# Side-chain swaps in a nanobody against a bacterial cupin domain protein

The target is a potential cupin domain protein from bacteria.

Target sequence: MADEKIFISNLNDATWDQHGPERIAIGANPDLRFCYLVDANLHQSHGLSVGCLVIPVGSALPPHIHAPQEVYFIKAGSGLMLMANDQTRAVTAHDVVYIPPGEEHGIQNNGDVPLEIIWMFPTDSWKDIDYTYLDR

Starting nanobody, numbered sequentially along the chain: QLQLVESGGGLVQAGGSMRLSCAASGTIVLYTMGWHRQAPGKQRELVAKILFSLADYDDSVKGRFTISRDNTKNTVYLQMNSLKVEDTAVYYCAASGYRRDKTDYWGQGTQVTVSS

Here is the predicted structure of the unmutated complex.
């Protein structure tokens, strides 16, 4: 790998994105907004991807799986983790959620403000991750 | 068990408008919600469905009907504009199962009558 320099991203300067037709066709929610903070498509990096997801009030990230493990940091708001066997668990701001490889998970914003989640993957880019939505 | 209750039906003149509501007994955010209708002597047919913000319509109602949802009120709406006599039917709210329980849920229906 070429020598890399420190790269600094600020959420206030981020470009917000949404799922495209290909992802929606397999079950992604078009109402979600997200951005990338550390990602090989922004700056040369390896083995770490970090971004932010915003789930609007009354919306959800549907139950899904992906091979890489994941960490959520709940930056703001509250929600309901959607887990295997229809189990749920409440989360609130400053919770950290560890999601093992292949583990079923989703999250519903059942609160009254936007749910803001910093996600982290051990991959070069989020775009390298194959998602499987379990009800689509 | 999700329960669905329709309201807002009635008599309306052709060219008029009407709004149907469907109140759900629980959270609907992950369900595909829909409106179906059944005219006398006909099979029940899908009119509109919505998943998140993605709406889809039968060709006979495109441009005239709008489905919407308010997940904070667990309510789905059907705004019907430019009504035609052919729109006369019993309208049913439906929720298609999400997750591993694929059970479909139906309301009791509400009559819409469009007079010429």
């Amino acid at each position: 790998m070429a020598d890399e320099k420190i790269f600094i991203s600020n959420l206030n300067d981020a470009t917000w994105d949404q799922h495209g037709p290909e992802r929606i066709a397999i079950g992604a929610n078009p109402d979600l907004r997200f951005c990338y903070l550390v990602d090989a498509n922004l700056h040369q990096s390896h083995g770490l991807s970090v971004g932010c997801l915003v789930i609007p009030v009354g919306s959800a990230l549907p139950p899904h799986i992906h091979a890489p493990q994941e960490v959520y940091f709940i930056k703001a708001g509250s929600g309901l983790m959607l887990m295997a066997n229809d189990q749920t668990r409440a989360v609130t701001a400053h919770d950290v959620v560890y999601i093992p490889p292949g583990e079923e998970h989703g999250i519903q914003n059942n609160g009254d403000v936007p749910l803001e989640i910093i996600w982290m993957f051990p991959t070069d880019s989020w775009k390298d991750i194959d998602y499987t939505y379990l009800d689509r | 068990q999700l329960q669905l209750v329709e309201s807002g039906g009635g008599l309306v003149q052709a060219g008029g408008s009407m709004r149907l509501s469907c109140a759900a007994s629980g959270t609907i955010v992950l369900y595909t919600m829909g409106w179906h209708r059944q005219a006398p002597g006909k099979q029940r047919e899908l009119v509109a469905k919505i998943l998140f913000s993605l709406a889809d319509y039968d060709d006979s109602v495109k441009g005239r009907f709008t489905i919407s949802r308010d997940n904070t009120k667990n309510t789905v709406y059907l705004q019907m504009n430019s009504l035609k006599v052919e729109d006369t039917a019993v309208y049913y709210c439906a929720a298609s199962g999400y997750r591993r329980d694929k059970t479909d849920y139906w309301g009791q229906g509400t009559q819409v009558t469009v007079s010429s």

All structures and binding changes here are computed predictions, not measurements.

## Step 1: T32Q, S53I, L54W, Y98N

If you make T32Q, S53I, L54W and Y98N in the starting nanobody, our first template, predicted binding drops sharply. In the template's CDR2, S53 hydrogen-bonds to target D31 through both backbone and side chain, and L54 rests on target P30. In CDR3, Y98 lies against target P63 and D135, while T32 in CDR1 has no steady contact.

The variant has no reliable docked structure, so any explanation is an inference. Isoleucine lacks serine's hydroxyl, and asparagine offers much less packing surface than tyrosine.

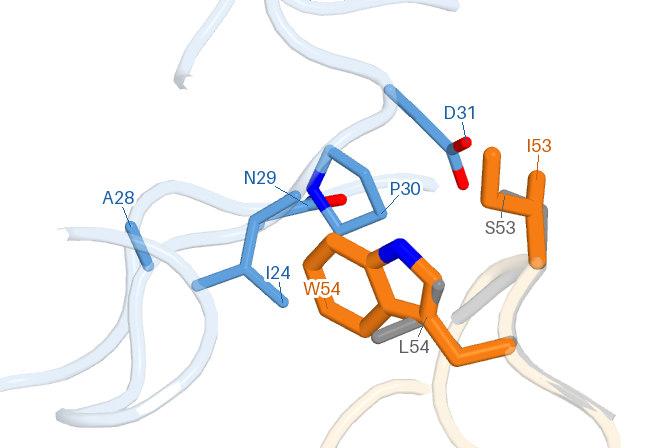
L54W and S53I are overlaid on the template's pose near target N29, P30 and D31, with old side chains gray, new ones orange and target residues blue. Throughout, dashed lines are the polar contacts of just the one model drawn; the discussion ignores those that don't recur across predictions.

## Step 2: V29H, Y98F

The V29H/Y98F variant, built from the same template, is predicted to be a far weaker binder. V29 in CDR1 normally sits against target S59, A60 and Q108, where a larger, more polar histidine may fit badly. Y98F removes only a hydroxyl, but with two swaps and an uncertain pose, you can't assume it is harmless.

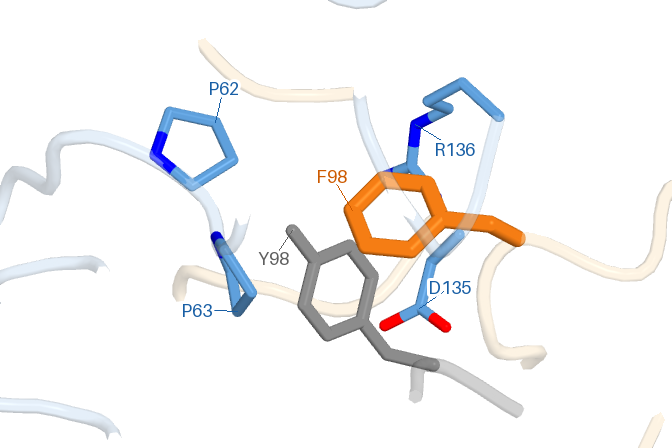
Y98F is overlaid on the template's pose beside target P62, P63, D135 and R136.

## Step 3: T27N, L30I, L54F, Y98F

Together, T27N, L30I, L54F and Y98F greatly decrease the nanobody's predicted affinity. In the template's CDR1, T27 hydrogen-bonds to target Q108 and L30 covers target P62 and P63. The swaps look conservative, yet three alter side chains that touch target prolines, where shape probably matters. No dependable complex emerges to show which swap hurts.

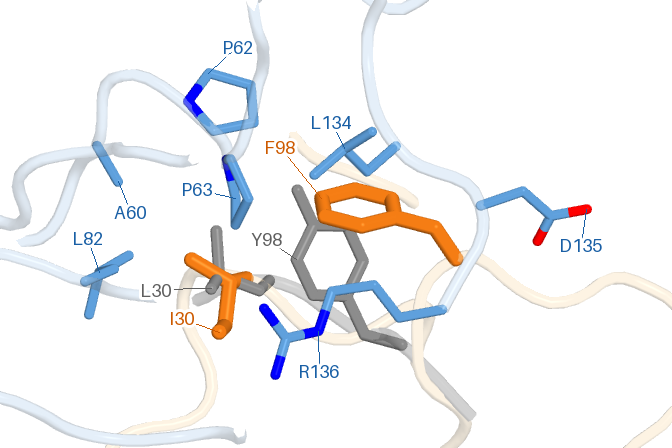
Y98F and L30I are shown with target A60, P62, P63 and D135.

## Step 4: L30Y, Y98L

If you make L30Y and Y98L, modelled binding falls steeply. Both original side chains touch target P63, and the pair of swaps effectively moves an aromatic ring from CDR3 to CDR1. The variant can't be placed with confidence, which suggests that leucine and tyrosine are not interchangeable around this proline.

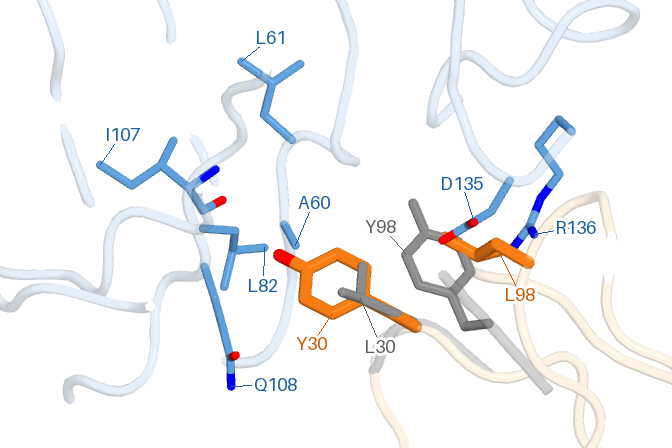
L30Y and Y98L are laid onto the template's pose near target A60, L82, Q108 and D135.

## Step 5: S53H, R99E

Built from the starting template, the S53H/R99E variant is expected to bind much more weakly. R99 in CDR3 forms salt bridges with target D86 and E104 and leans on target P63 and D135. Glutamate would put a negative charge among three acidic residues. Repulsion is plausible, though the new pose is unresolved and S53H also alters the contact with target D31.

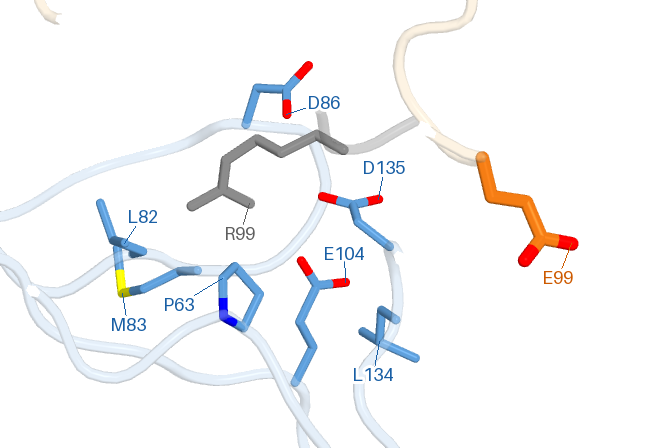
R99E is laid onto the template's pose among target P63, D86, E104 and D135.

## Step 6: L51Q, S53H, R99L, K102Y

Combining L51Q, S53H, R99L and K102Y increases predicted affinity. L99 gives up the arginine's salt bridges and settles against target Y133 and L134, a good chemical match for leucine. Its neighbour Y98 gains contacts with target G27 and P62, including a hydrogen bond to the G27 backbone.

In CDR2, H53 touches target P30 and D31 and keeps a side-chain hydrogen bond to D31, while Q51 loses the leucine's contact with target R136. In CDR3, K102 only grazes target D135, and Y102 has no steady partner. The rearranged CDR3 contacts may explain the gain, but no swap is isolated. All four carry forward into the new template.

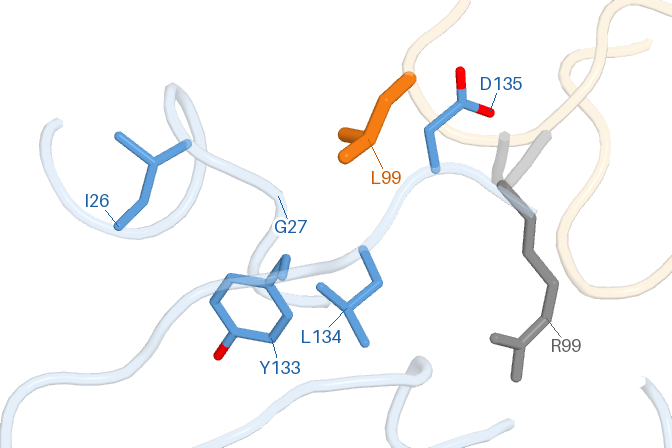
R99L is shown near target Y133, L134 and D135, with the old binder laid onto the new pose.

## Step 7: V29T, H53F, Y98M, L99I

If you make V29T, H53F, Y98M and L99I in this new template, predicted binding goes down a long way. Phenylalanine can't reproduce the hydrogen bond from H53 to target D31, nor methionine the one from Y98 to target G27. Threonine adds polarity to a CDR1 packing site, and isoleucine reshapes the side chain facing target Y133 and L134. Without a trustworthy pose, all four remain suspects.

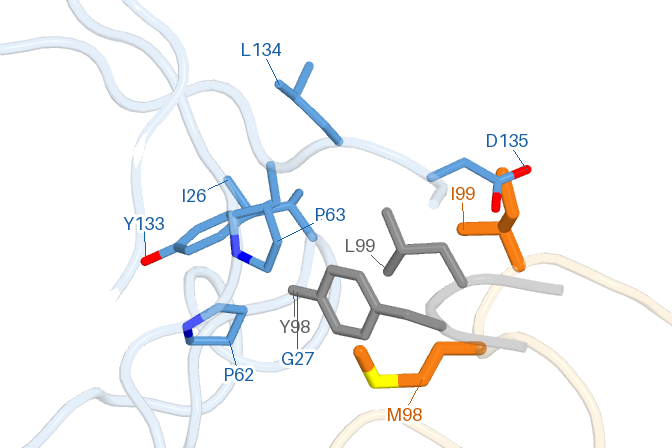
Y98M and L99I are overlaid on the template's pose near target G27, P62, Y133 and L134.

## Step 8: L54T, L99V

The L54T/L99V variant is computed to be a far weaker binder than the template. Each swap replaces leucine with a shorter, beta-branched residue. T54 may cover target P30 less well, and V99 may fall short of target Y133 and L134, although the docking is too uncertain to confirm either.

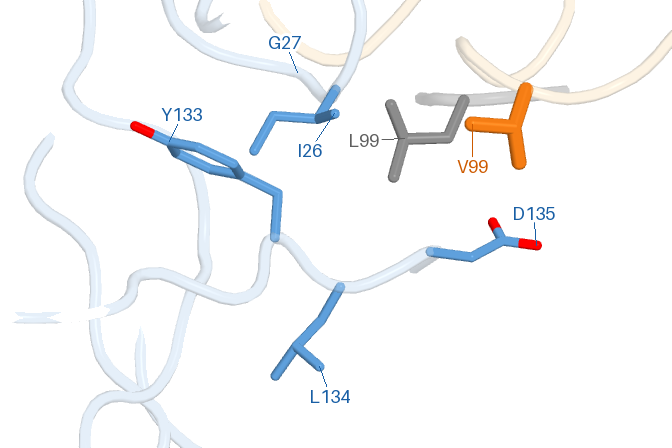
L99V is placed on the template's pose beside target Y133, L134 and D135.

## Step 9: H53S, G97R

Within the binder, H53S and G97R together greatly increase predicted affinity. Serine gives up histidine's packing against target P30 and D31, but again hydrogen-bonds to D31 through both backbone and side chain. In CDR3, G97 has no steady contact, whereas R97 lies along target R136 and hydrogen-bonds to its backbone.

Nearby, binder L99 and R100 gain contact with target D135, while Y98 lets go of target Y133 and L134. Both swaps add a hydrogen bond, so either or both could drive the gain. This variant becomes the template.

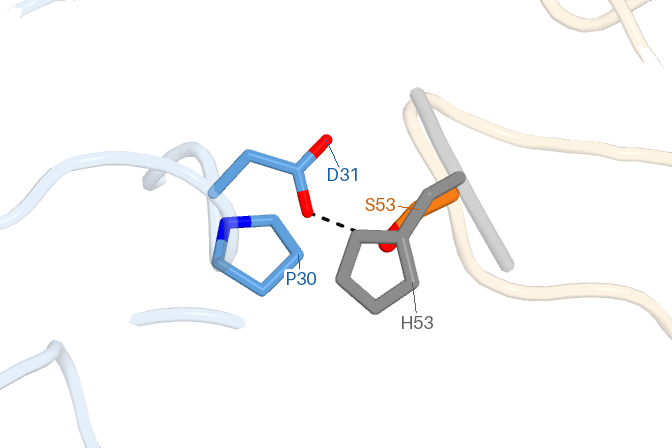
H53S is shown beside target P30 and D31.

## Step 10: Y31P, Q51L, Y102K, T103P

If you make Y31P, Q51L, Y102K and T103P, binding is predicted to fall heavily. None of these positions steadily touches the target in the template, and the variant finds no convincing pose, so contacts don't explain the loss. Two swaps simply restore starting residues. The others put prolines into CDR1 and CDR3, which might distort those loops.

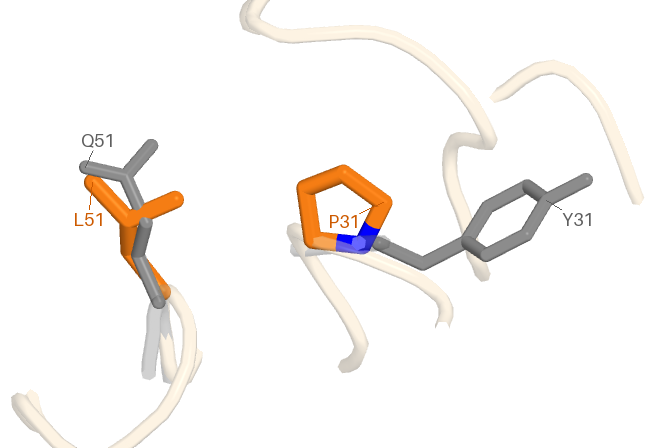
Q51L and Y31P are overlaid on the template's pose, with no target residue close enough to draw.

## Step 11: S53N, R97P

Made from the same template, the S53N/R97P variant is the much weaker binder in the prediction. N53 still hydrogen-bonds to target D31 through its side chain, but the backbone bond is gone. P97 loses the arginine's hold on target R136 and only brushes target D135. Losing hydrogen bonds in two loops probably accounts for the drop.

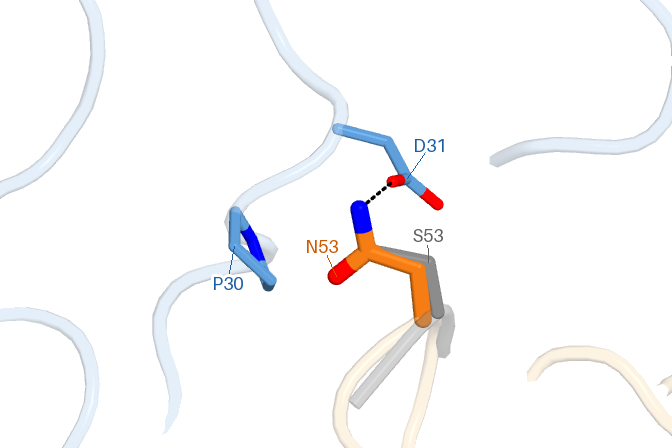
S53N is shown next to target P30 and D31.

## Step 12: T27S, V29I, L30W, R97Y

The T27S, V29I, L30W and R97Y swaps strongly decrease modelled affinity. S27 loses an already marginal contact with target Q108, and I29 keeps target S59 and Q108 but loses A60. W30 retains target P62 and P63 and adds A60 and L82.

Y97 leaves target R136 to touch D135 and hydrogen-bond to the L134 backbone, while binder R100 stops packing against target D135. The tryptophan's wider footprint evidently doesn't rescue this combination.

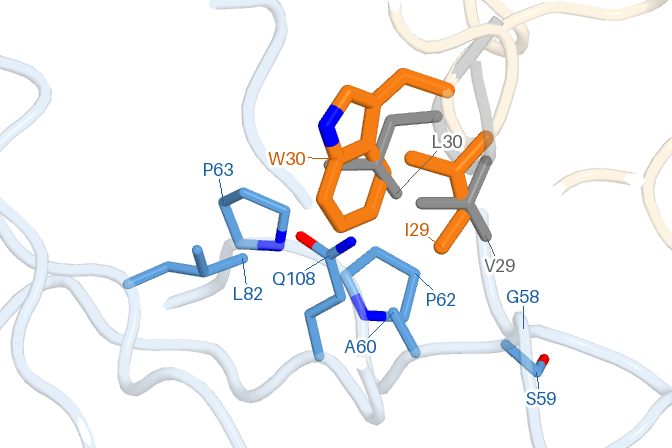
L30W and V29I are shown with target S59, A60, P62, P63, L82 and Q108.

## Step 13: Y31R, R97G, L99F, T103P

If you make Y31R, R97G, L99F and T103P, expected binding drops sharply. Glycine removes the side chain that holds target R136, and phenylalanine may be too bulky for leucine's place against target Y133, L134 and D135. Binder Y31 and T103 have no steady contacts, though swapping them could affect loop shape. No clear binding mode survives to separate these effects.

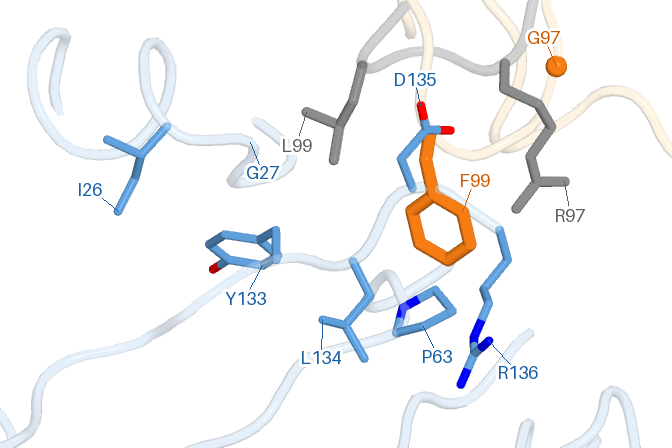
L99F and R97G are laid onto the template's pose near target Y133, L134, D135 and R136.

## Step 14: L30H, F52L, S53E, Y98S

The L30H/F52L/S53E/Y98S variant is predicted to bind far more weakly than the template. F52 in CDR2 spans target N29, P30 and P62, and binder L30 and Y98 also touch that last proline. All three become smaller or more polar, while E53 would bring a negative charge to target D31. These are likely costs, though the variant's placement is unreliable.

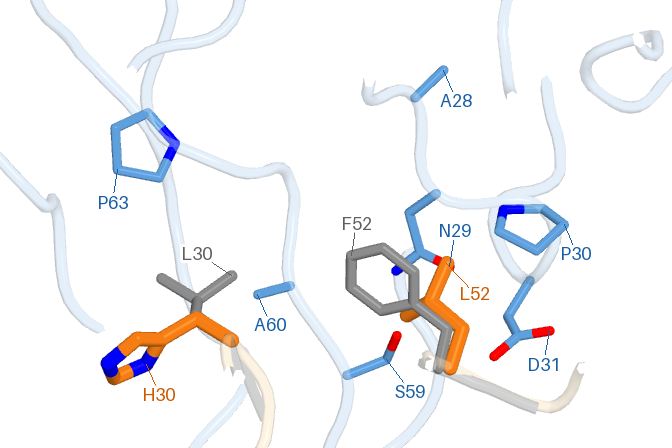
L30H and F52L are overlaid on the template's pose near target N29, P30, A60 and P63.

## Step 15: F52Y, S53R, R97W, R100Q

Together, F52Y, S53R, R97W and R100Q greatly reduce computed affinity. Neutral glutamine can't keep the salt bridge from R100 to target D135, and tryptophan is unlikely to reproduce the bond from R97 to target R136. The CDR2 swaps add bulk near target P30 and D31. The complex is poorly defined, so crowding there is only a guess.

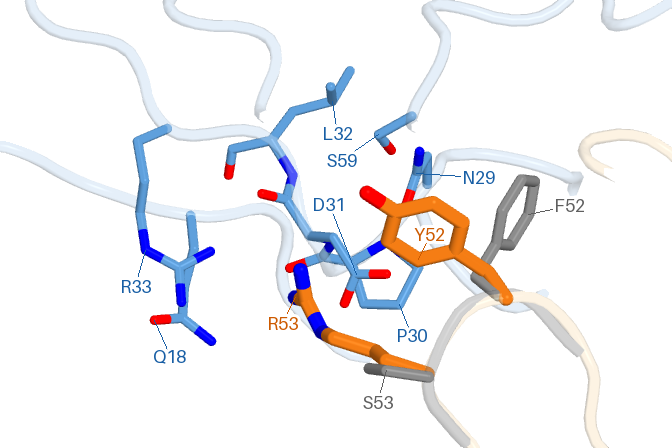
F52Y and S53R are placed on the template's pose near target N29, P30, D31 and R33.

## Step 16: F52N, L54F

If you make F52N and L54F, predicted binding falls steeply. In the template, F52 and L54 both press on target P30, and aromatic rings such as that of F52 often pair well with proline. The variant has no settled pose, suggesting that a ring at binder position 54 can't replace the one at 52, or causes trouble itself.

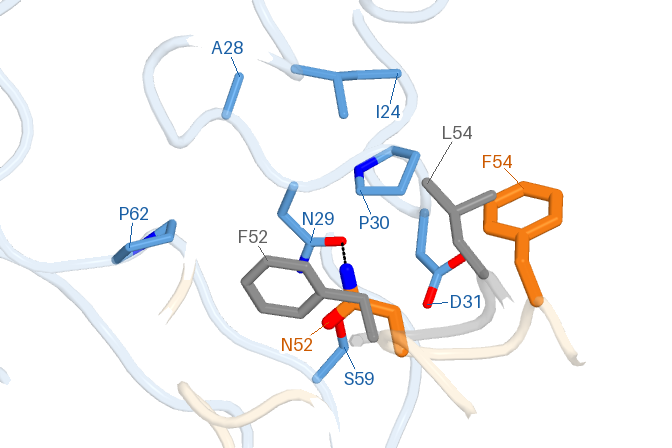
F52N and L54F are shown with target I24, N29, P30 and P62.

## Step 17: S53M, L99V

Built from the template, the S53M/L99V variant is modelled as a much weaker binder. M53 touches target D31 and keeps the backbone hydrogen bond, but loses the side-chain one. V99 retains only target D135 and no longer reaches Y133 or L134. Both losses plausibly contribute, and the template stays as it is.

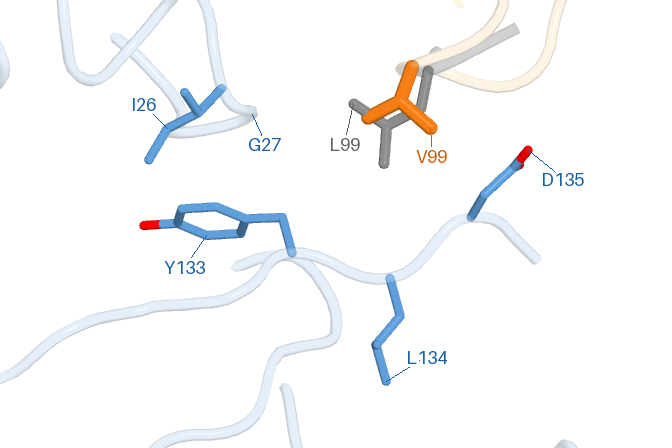
L99V is shown near target Y133, L134 and D135.

## The best design and what this target wants

The best design comes from step 9 and carries L51Q, G97R, R99L and K102Y relative to the start. Its predicted binding is far better, and its interface is modelled with confidence.

Final sequence: QLQLVESGGGLVQAGGSMRLSCAASGTIVLYTMGWHRQAPGKQRELVAKIQFSLADYDDSVKGRFTISRDNTKNTVYLQMNSLKVEDTAVYYCAASRYLRDYTDYWGQGTQVTVSS

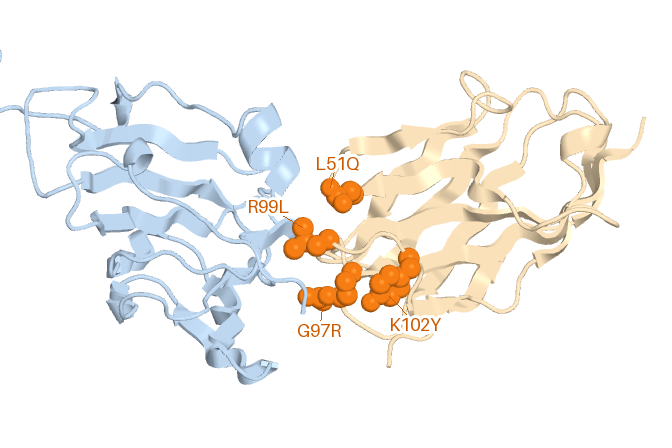
The final complex shows the target in pale blue and the binder in pale orange, with side chains that differ from the start as orange spheres.

Every step combines swaps, so preferences at single positions are inferences. In CDR1 and CDR2, the predictions favor closely fitted hydrophobic side chains: V29 against target S59, A60 and Q108, and L30, F52 and L54 over the surface formed by target P30, P62 and P63. At binder position 53, they favor a small hydrogen-bonding residue for target D31. Serine makes both bonds there, although histidine appears in one improved design. Framework N71, never varied, bonds to the backbone of target G58.

In CDR3, the predictions favor a long hydrogen-bond donor, R97, for the backbone of target R136, and an aromatic donor, Y98, for that of target G27. They also favor the hydrophobic reach of L99 toward target Y133 and L134, and the positive charge of R100 beside target D135. Binder Q51 and Y102 come along without steady contacts.

The predictions disfavor combinations that replace binder F52 or Y98, shorten L99, put prolines into the loops, or bring acidic side chains up to the target's own acidic residues.